# Side-chain swaps in a nanobody designed against a glutathione peroxidase

Target, a betaproteobacterial glutathione peroxidase (possibly a single domain of it): MGRTSRALQMTLQTKAASAAFLLLISSSVLGAQPAEKNSACPALWQKTFPRLQDDKPQDLCQYGGKVALVVNTASYCGFTSQYEGLEKVYARYQAQGLVVLGFPSNDFGQQEPGNSKQIADFCFNTYGVKFPMFAKTSVTGNAANPLFRELAHQTGSTPRWNFHKYLVDRQGKVVGAFHSETTPEDARLIAAIQKALKAP

Starting nanobody (VHH, 117 residues): QVQLVESGGGLVQPGGSLRLSCAASRSILDFVFAGWYRQAPGKERESVASHLVKNFIRYADSVKGRFTISRDNAKNTVYLQMNSLKPEDTAVYYCTTNRPGERPNSWGQGTQVTVSS

Folding the sequences together gives this model.
């Protein structure tokens, strides 16, 4: 067995190691998901909800780094005119990183009896809502979905009626809770949104 | 706090018609929602017809094309015209409304509709 055969094997192993190193660099970029998950997706957003119009699963991690106004909604509610104000707020602040997230619920007074098609037609076509809406869900009590359970836990404030609002900062921390009577145009809500948008 | 009184129920043969009325104790001009629900024995109450803001109207699939919701603002009255009635339409029919800033709906006492085969 000649020394030449060992040198060729070392050279081939070195070239294979270099190719594996280049593949590892590419895999390291793709394998950054655990660090990206920890740095890019706050625990609050590590949840999946069906989209209202078609039930397509939506990973809420897509909202990481945004300021979010999270609202439970209903079509048959005395506060339903707030859809107009919510859309105006969304349109005004969207370019600065605001998103409005609407969660229809039948929990209060049976004021959302419709199916997903009826809810979508009302909010998207009648009120012209352009912000994300999700499939109907429970938002209070023992049946509350995981997102609303965490929002209530962080604030000590659970929804008591339709159009309760939570404000979430860019790091996924809940920085405000607003009762149904607080309209989207309310000066305190707008000031809280603007403050959250200015923060890094 | 709005008082609602339904009338116009009764016994009718299949294929017949009834017109339900819901008289409100105050103006209906500012109603966010006015509608009809029904409840058959042993079943949950279900939405039948709804008149929402911006003149948006919904019907349950089971009544679409047979029932028509309407309102008379001068009389503070909401109507349900029920045509081509079927035995499965047998229920107590409730009028219900909501106004700006109200939380629970206002409900009437109900009126019985019986469609005998």
């Amino acid at each position: 067995m000649g020394r030449t055969s060992r040198a060729l094997q070392m050279t081939l192993q070195t070239k294979a190691a270099s190719a594996a190193f280049l593949l590892l660099i590419s895999s390291s970029v793709l394998g950054a998901q655990p660090a990206e998950k920890n740095s890019a997706c706050p625990a609050l957003w590590q949840k999946t909800f069906p989209r209202l119009q078609d039930d397509k699963p939506q990973d809420l991690c897509q909202y990481g780094g945004k300021v979010a106004l999270v609202v439970n909604t209903a079509s048959y509610c005395g506060f339903t005119s707030q859809y107009e104000g919510l859309e105006k707020v969304y349109a005004r602040y969207q370019a600065q990183g605001l998103v409005v997230l609407g969660f229809p619920s039948n929990d209060f007074g049976q004021q959302e009896p419709g199916n997903s098609k009826q809810i979508a037609d009302f909010c998207f076509n009648t009120y012209g809502v352009k912000f994300p809406m999700f499939a109907k869900t429970s938002v209070t009590g023992n049946a509350a979905n995981p997102l609303f359970r965490e929002l209530a836990h962080q604030t000590g404030s659970t929804p008591r009626w339709n159009f309760h609002k939570y404000l979430v900062d860019r790091q996924g921390k809940v920085v405000g809770a607003f009762h149904s009577e607080t309209t989207p145009e309310d000066a305190r809500l707008i000031a809280a949104i603007q403050k959250a948008l200015k923060a890094p | 706090q709005v008082q609602l009184v339904e009338s116009g129920g009764g016994l009718v043969q299949p294929g017949g018609s009834l017109r339900l009325s819901c008289a409100a104790s105050r103006s209906i001009l500012d109603f966010v929602f006015a509608g009809w629900y029904r409840q058959a024995p042993g079943k949950e109450r279900e939405s039948v017809a709804s008149h929402l803001v911006k003149n948006f109207i919904r019907y349950a699939d089971s009544v679409k094309g047979r029932f028509t919701i309407s309102r008379d603002n001068a009389k503070n009255t909401v109507y349900l015209q029920m045509n081509s009635l079927k035995p499965e339409d047998t229920a107590v029919y409730y009028c219900t409304t909501n106004r700006p800033g109200e939380r629970p709906n206002s409900w009437g006492q109900g009126t019985q509709v019986t469609v005998s085969s």

## The site

The site comprised target loops bearing Tyr76, Gly78, Phe79, Gln111, Trp161 and Glu181, and helices bearing Glu84, Gln118, Phe122 and Tyr127. The nanobody's CDR2 lay against Tyr76 and the helices, while CDR3 ran along the loops. Numbering is sequential along each chain rather than by an antibody scheme, and every swap is in the nanobody.

All structures and binding effects were computed, not measured. Each mutant was built on and compared with the current lead, initially the starting nanobody.

## The CDR loops and their partners

Leu52Val+Val53Tyr+Lys54Gln produced much weaker predicted binding. Leu52 and Val53 had covered target Phe122 and its neighbours, and Lys54 had formed a salt bridge with target Glu84. The mutant could not be placed reliably. Reshaping the nonpolar pair and removing the charge were both plausible causes, but could not be separated.

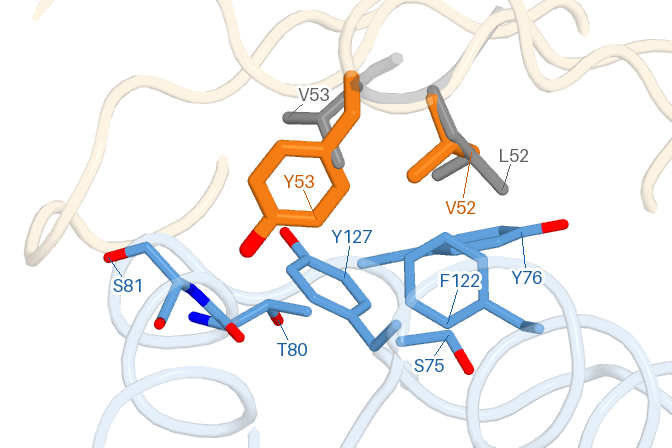
Val53Tyr and Leu52Val laid onto the earlier pose near target Tyr76, Phe122 and Tyr127, with old side chains gray, new ones orange and target residues blue. Only one of the repeated predictions is pictured each time, with dashes for its possible hydrogen bonds; only those that persist from model to model count as bonds in the text.

With Asn105Asp, recognition of the target was predicted to deteriorate. Asn105 had hydrogen-bonded to target Gln111, whereas aspartate, which lacks the amide's donor group, found no lasting partner. The nanobody also lost the bond from its Arg103 backbone to Gln111 and the packing of Lys54 on target Tyr127. A new bond from its Arg45 backbone to target Gln110 evidently did not compensate.

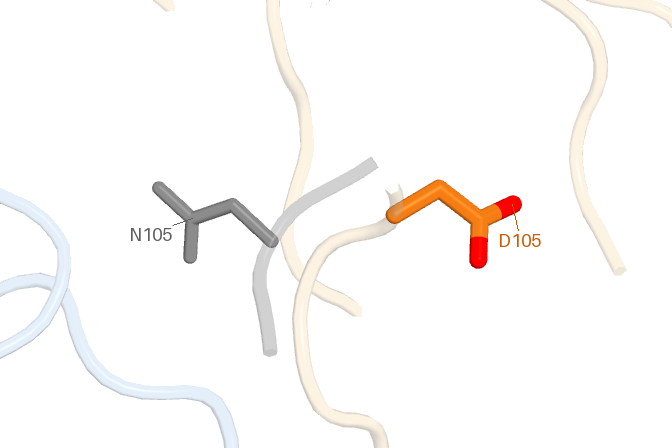
Asn105Asp, with the old binder laid onto the new pose and no target residue close enough to be drawn.

In the Val32Lys+Tyr59His+Gly101Leu mutant, the modelled association was far weaker than in the current lead. Val32 and Tyr59 had only grazed the target, while Gly101 had made a backbone-to-backbone hydrogen bond with target Gly78. No dependable complex emerged. Lysine or leucine may have crowded the Gly78 loop, although neither was tested alone.

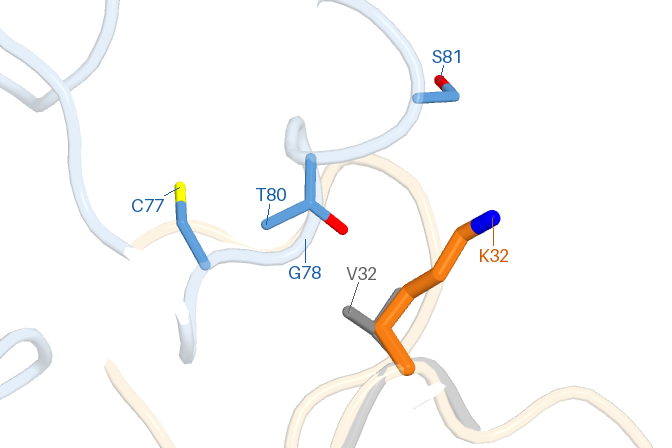
Val32Lys beside target Cys77, Gly78, Thr80 and Ser81.

## Around target Tyr76

The predicted grip of the Ser50Met mutant loosened sharply. The small hydroxyl of Ser50 had hydrogen-bonded to target Tyr76, and with methionine the pose became uncertain. The longer side chain could not replace that bond and probably took up space the tyrosine needed.

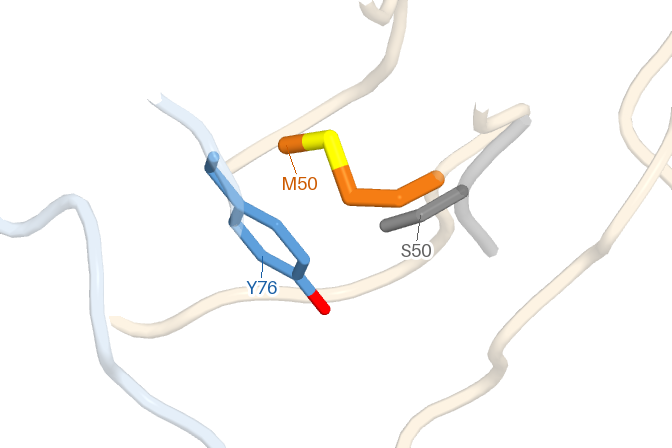
Ser50Met beside target Tyr76.

Phe33Ile left computed binding essentially unaltered. Isoleucine packed against target Tyr76 as phenylalanine had, suggesting that a nonpolar surface sufficed without an aromatic ring. The hydrogen bond from nanobody Ser50 to Tyr76 disappeared at no evident cost, so the methionine result at position 50 more likely reflected bulk than the missing bond. Phe33 was retained.

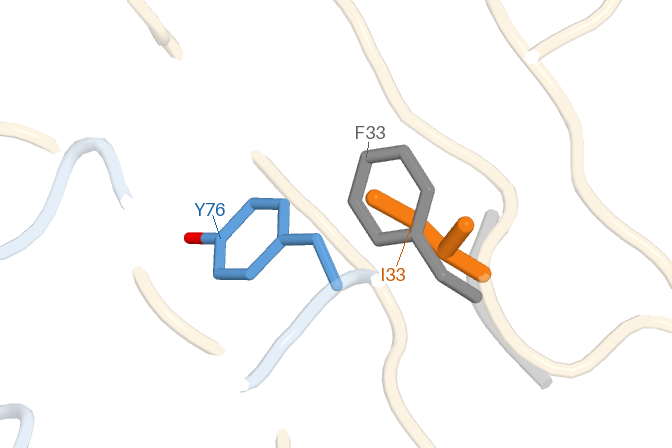
Phe33Ile beside target Tyr76.

With Asn98Asp+Pro100Leu+Gly101Leu, recognition was expected to deteriorate severely. Asn98 and Gly101 had hydrogen-bonded to the target backbone at Tyr76 and Gly78, respectively, with Pro100 only brushing Gly78. The mutant had no credible pose. Replacing both a proline and a glycine may have reshaped CDR3, but no single swap could be blamed.

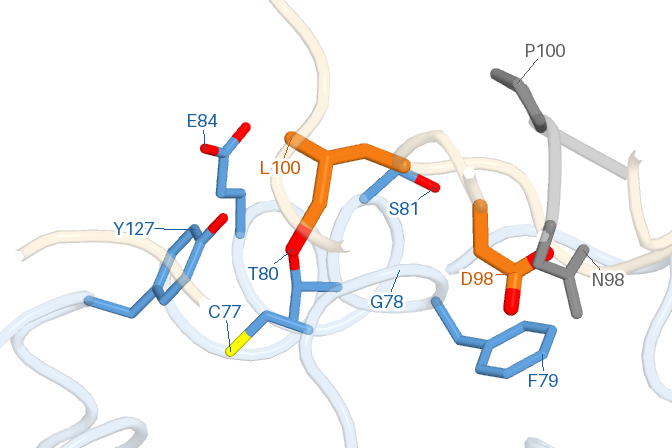
Asn98Asp and Pro100Leu near target Cys77, Gly78 and Phe79.

In the Leu52Trp mutant, the predicted association was much weaker than in the current lead. Leucine had fitted among target Ser75, Tyr76 and Phe122, whereas tryptophan left the placement unresolved. As both are hydrophobic, the large, rigid indole was probably too big for this space.

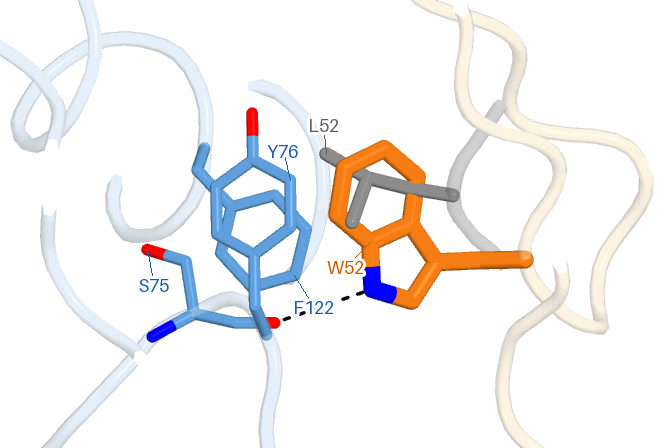
Leu52Trp among target Ser75, Tyr76 and Phe122.

## The Phe79 and Trp161 patch

The modelled grip of the Arg103Ile mutant loosened greatly. Arginine had lain against target Phe79 and Trp161, formed a salt bridge with Glu181, and bonded through its backbone to Gln111. Isoleucine gave no trustworthy pose. Its branched, wholly nonpolar side chain presumably suited the shape and polar edge of this patch poorly.

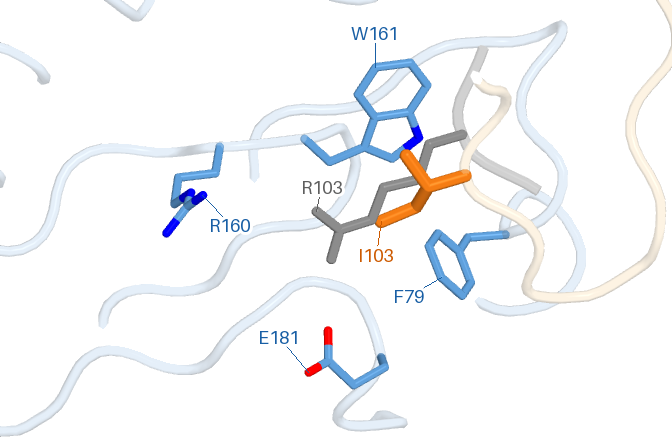
Arg103Ile near target Phe79, Trp161 and Glu181.

Val53Gln+Tyr59Pro+Arg103Ser produced weaker predicted binding. Gln53 hydrogen-bonded to target Tyr127 in place of valine's packing on Phe122 and Tyr127, and Pro59 touched target Gln118 as lightly as tyrosine had. Ser103 packed on and hydrogen-bonded to target Trp161 but lost Phe79, Gln111 and Glu181. The new polar bonds apparently did not repay what was lost, although the swaps' separate effects were unknown.

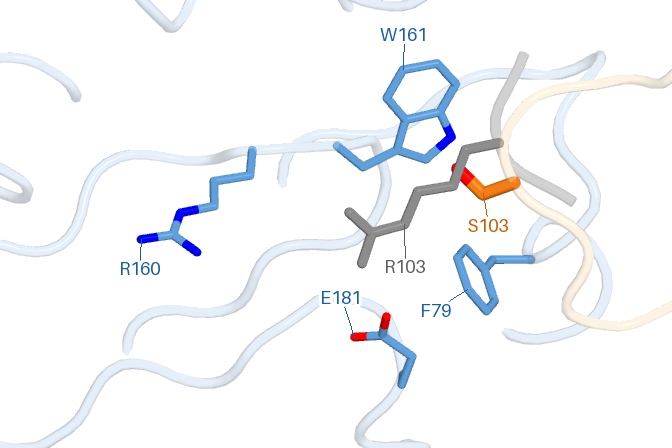
Arg103Ser near target Phe79, Trp161 and Glu181.

## CDR2 and the Phe122 helix

With Arg58Met, recognition was predicted to improve. Arginine had packed on target Tyr76 and Gln118 and hydrogen-bonded to the Gln118 backbone. Methionine gave up that bond, kept the packing and also reached Phe122. A flexible, uncharged chain probably suited the space between the aromatic rings better than a charged one. This mutant became the current lead.

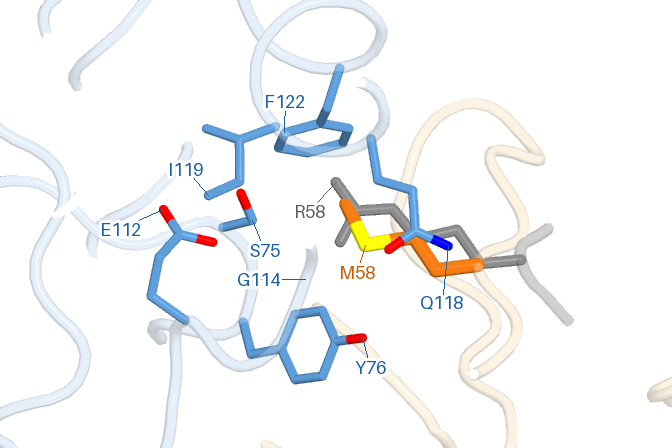
Arg58Met among target Tyr76, Gln118, Ile119 and Phe122.

In the Leu52Asp+Lys54Arg+Phe56Gly mutant, the computed association was far weaker than in the current lead. Leu52 and Phe56 had both packed against target Phe122, and Lys54 had paired with target Glu84. No reliable arrangement was found. Arginine preserved the positive charge, so the likelier, though unproven, causes were an acid in a hydrophobic space and the loss of the Phe56 ring.

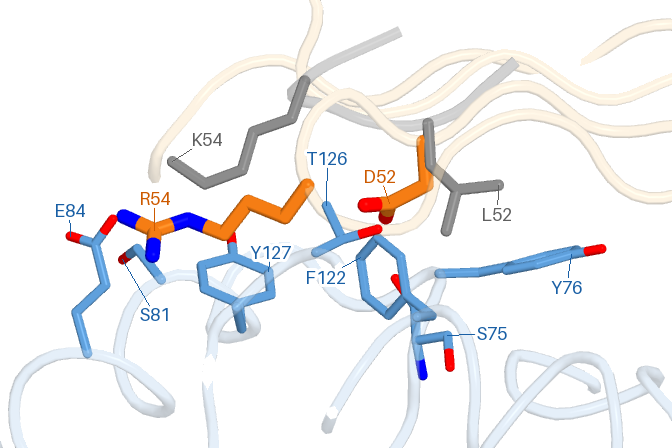
Lys54Arg and Leu52Asp laid onto the earlier pose near target Tyr76, Glu84 and Phe122.

The predicted grip of the Phe31Val+Met58Phe+Asn98Gly mutant loosened markedly. Position 31 made no persistent contact before or after. Phe58 kept target Tyr76 and Gln118 but lost Phe122, and Gly98 had no side chain to bond to the Tyr76 backbone. Nanobody Val32 also ceased packing on target Gly78, and the Arg103 backbone released target Gln111. The cost may therefore have been spread across several loops.

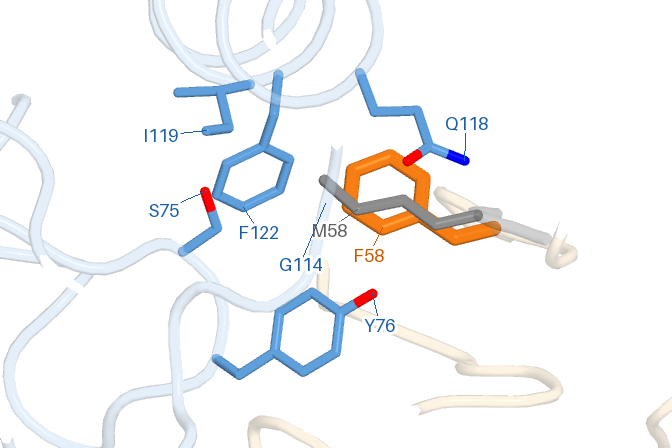
Met58Phe among target Tyr76, Gln118 and Phe122.

## The aromatic patches on either side

Arg103His produced weaker modelled binding. Histidine still packed on target Phe79 and Trp161, but the salt bridge to Glu181 and the backbone bond to Gln111 were gone. Shorter and mostly neutral, it seemed able to cover the aromatic patch without reaching the acid beyond.

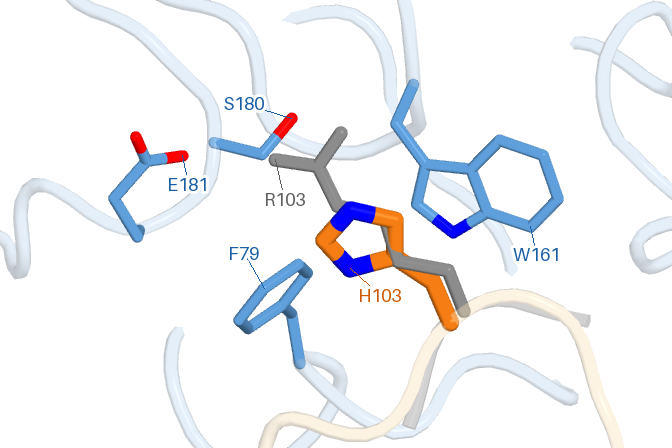
Arg103His near target Phe79, Trp161 and Glu181.

With Met58Tyr, recognition was expected to deteriorate. Tyrosine packed on target Gln118 and Phe122 and hydrogen-bonded to the backbone there, but lost methionine's contact with Tyr76. Nanobody Pro104 gained packing on target Trp161, while Leu52 left target Ser75 and Lys54 left target Tyr127. The rigid ring may have shifted CDR2 enough to outweigh its new bonds.

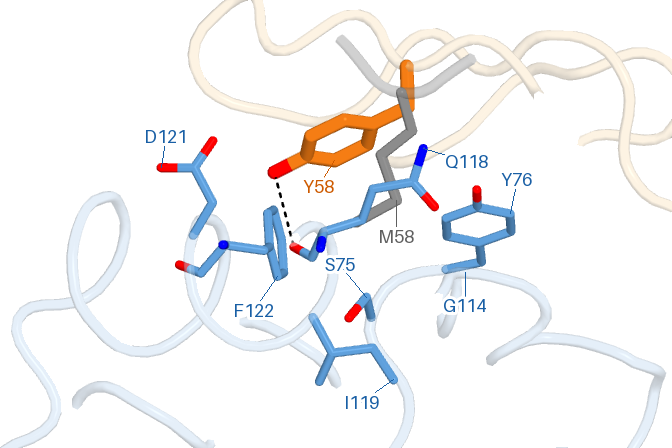
Met58Tyr among target Tyr76, Gln118 and Phe122.

In the Met58Ser+Asn98Met+Arg103Ala mutant, the predicted association was much weaker than in the current lead. The swaps shortened the side chains that had covered target Tyr76 and Phe122 on one side and Phe79 and Trp161 on the other, and removed the amide bonded to the Tyr76 backbone. The pose was indeterminate, so their individual costs could not be assigned.

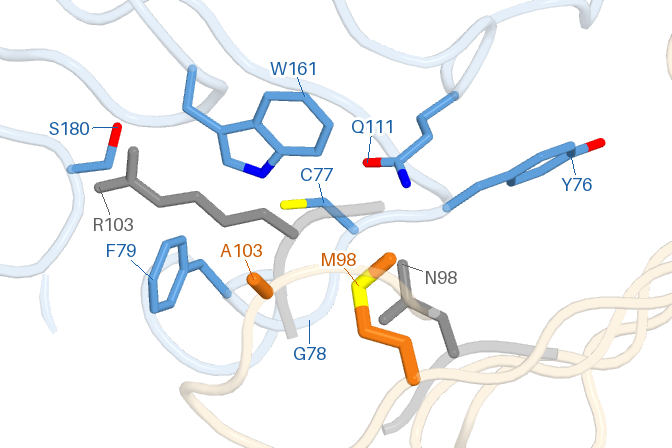
Asn98Met and Arg103Ala near target Tyr76, Phe79 and Trp161.

The computed grip of the Phe33Met+Gly101Asn+Arg103Tyr mutant tightened greatly. Met33 took over the packing on target Tyr76. Asn101 kept the backbone bond to target Gly78 and added packing on Phe79, showing that glycine was not required. Tyr103 preserved arginine's contacts with target Phe79, Trp161 and Gln111, and replaced the Glu181 salt bridge with a hydrogen bond. Nanobody Arg45 gained a hydrogen bond to target Gln110. Tyrosine plausibly supplied both a ring and the polar reach that histidine had lacked, but no swap was isolated. All three were carried forward.

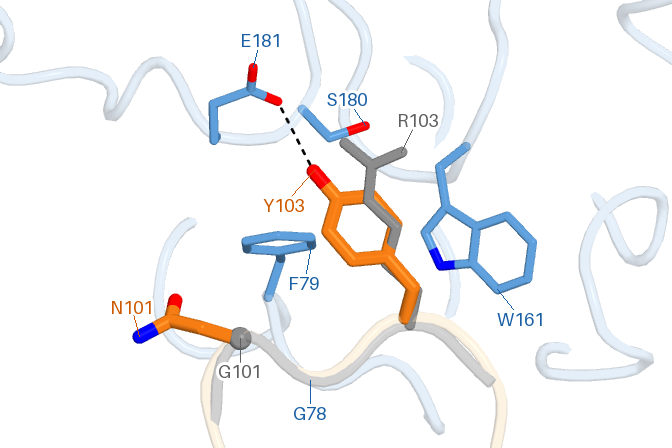
Arg103Tyr and Gly101Asn near target Gly78, Phe79, Trp161 and Glu181.

## The interface as a whole

The best design carried Phe33Met+Arg58Met+Gly101Asn+Arg103Tyr and was predicted to bind far better than the starting nanobody, with a confidently modelled interface. Met58 rested on target Tyr76 and Gln118, although its Phe122 contact was no longer seen. Framework residues also took part, including Tyr37 against target Tyr76 and Asp61 bonded to target Asn115.

Best design: QVQLVESGGGLVQPGGSLRLSCAASRSILDFVMAGWYRQAPGKERESVASHLVKNFIMYADSVKGRFTISRDNAKNTVYLQMNSLKPEDTAVYYCTTNRPNEYPNSWGQGTQVTVSS

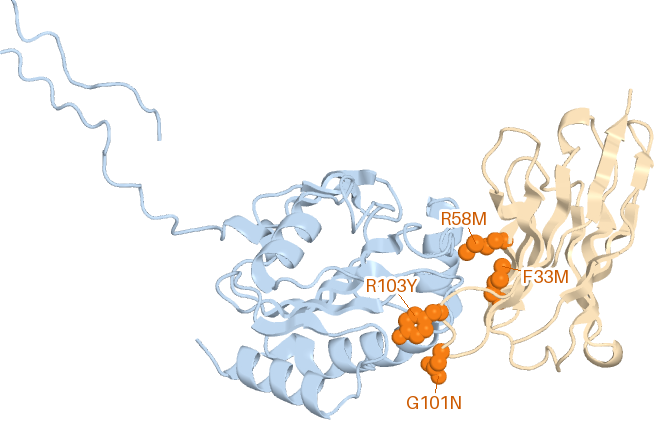
The whole complex, with the target pale blue, the nanobody pale orange and side chains that differ from the start shown as orange spheres.

The predictions favored closely fitted side chains around target Tyr76 and Phe122: a small residue at nanobody position 50, leucine at 52, flexible methionine at 58 and any of several nonpolar residues at 33. Val53, Phe56 and the Lys54 salt bridge to target Glu84 persisted, but were altered only in combinations.

In CDR3, they favored a residue at 103 that covered target Phe79 and Trp161 and offered a polar tip to Glu181, as tyrosine and arginine did. Asparagines at 98, 101 and 105 accompanied hydrogen bonds to target Tyr76, Gly78 and Gln111, with only the role of 105 tested alone. They disfavored added bulk at 50 or 52, tyrosine at 58, isoleucine or histidine at 103, and aspartate at 105.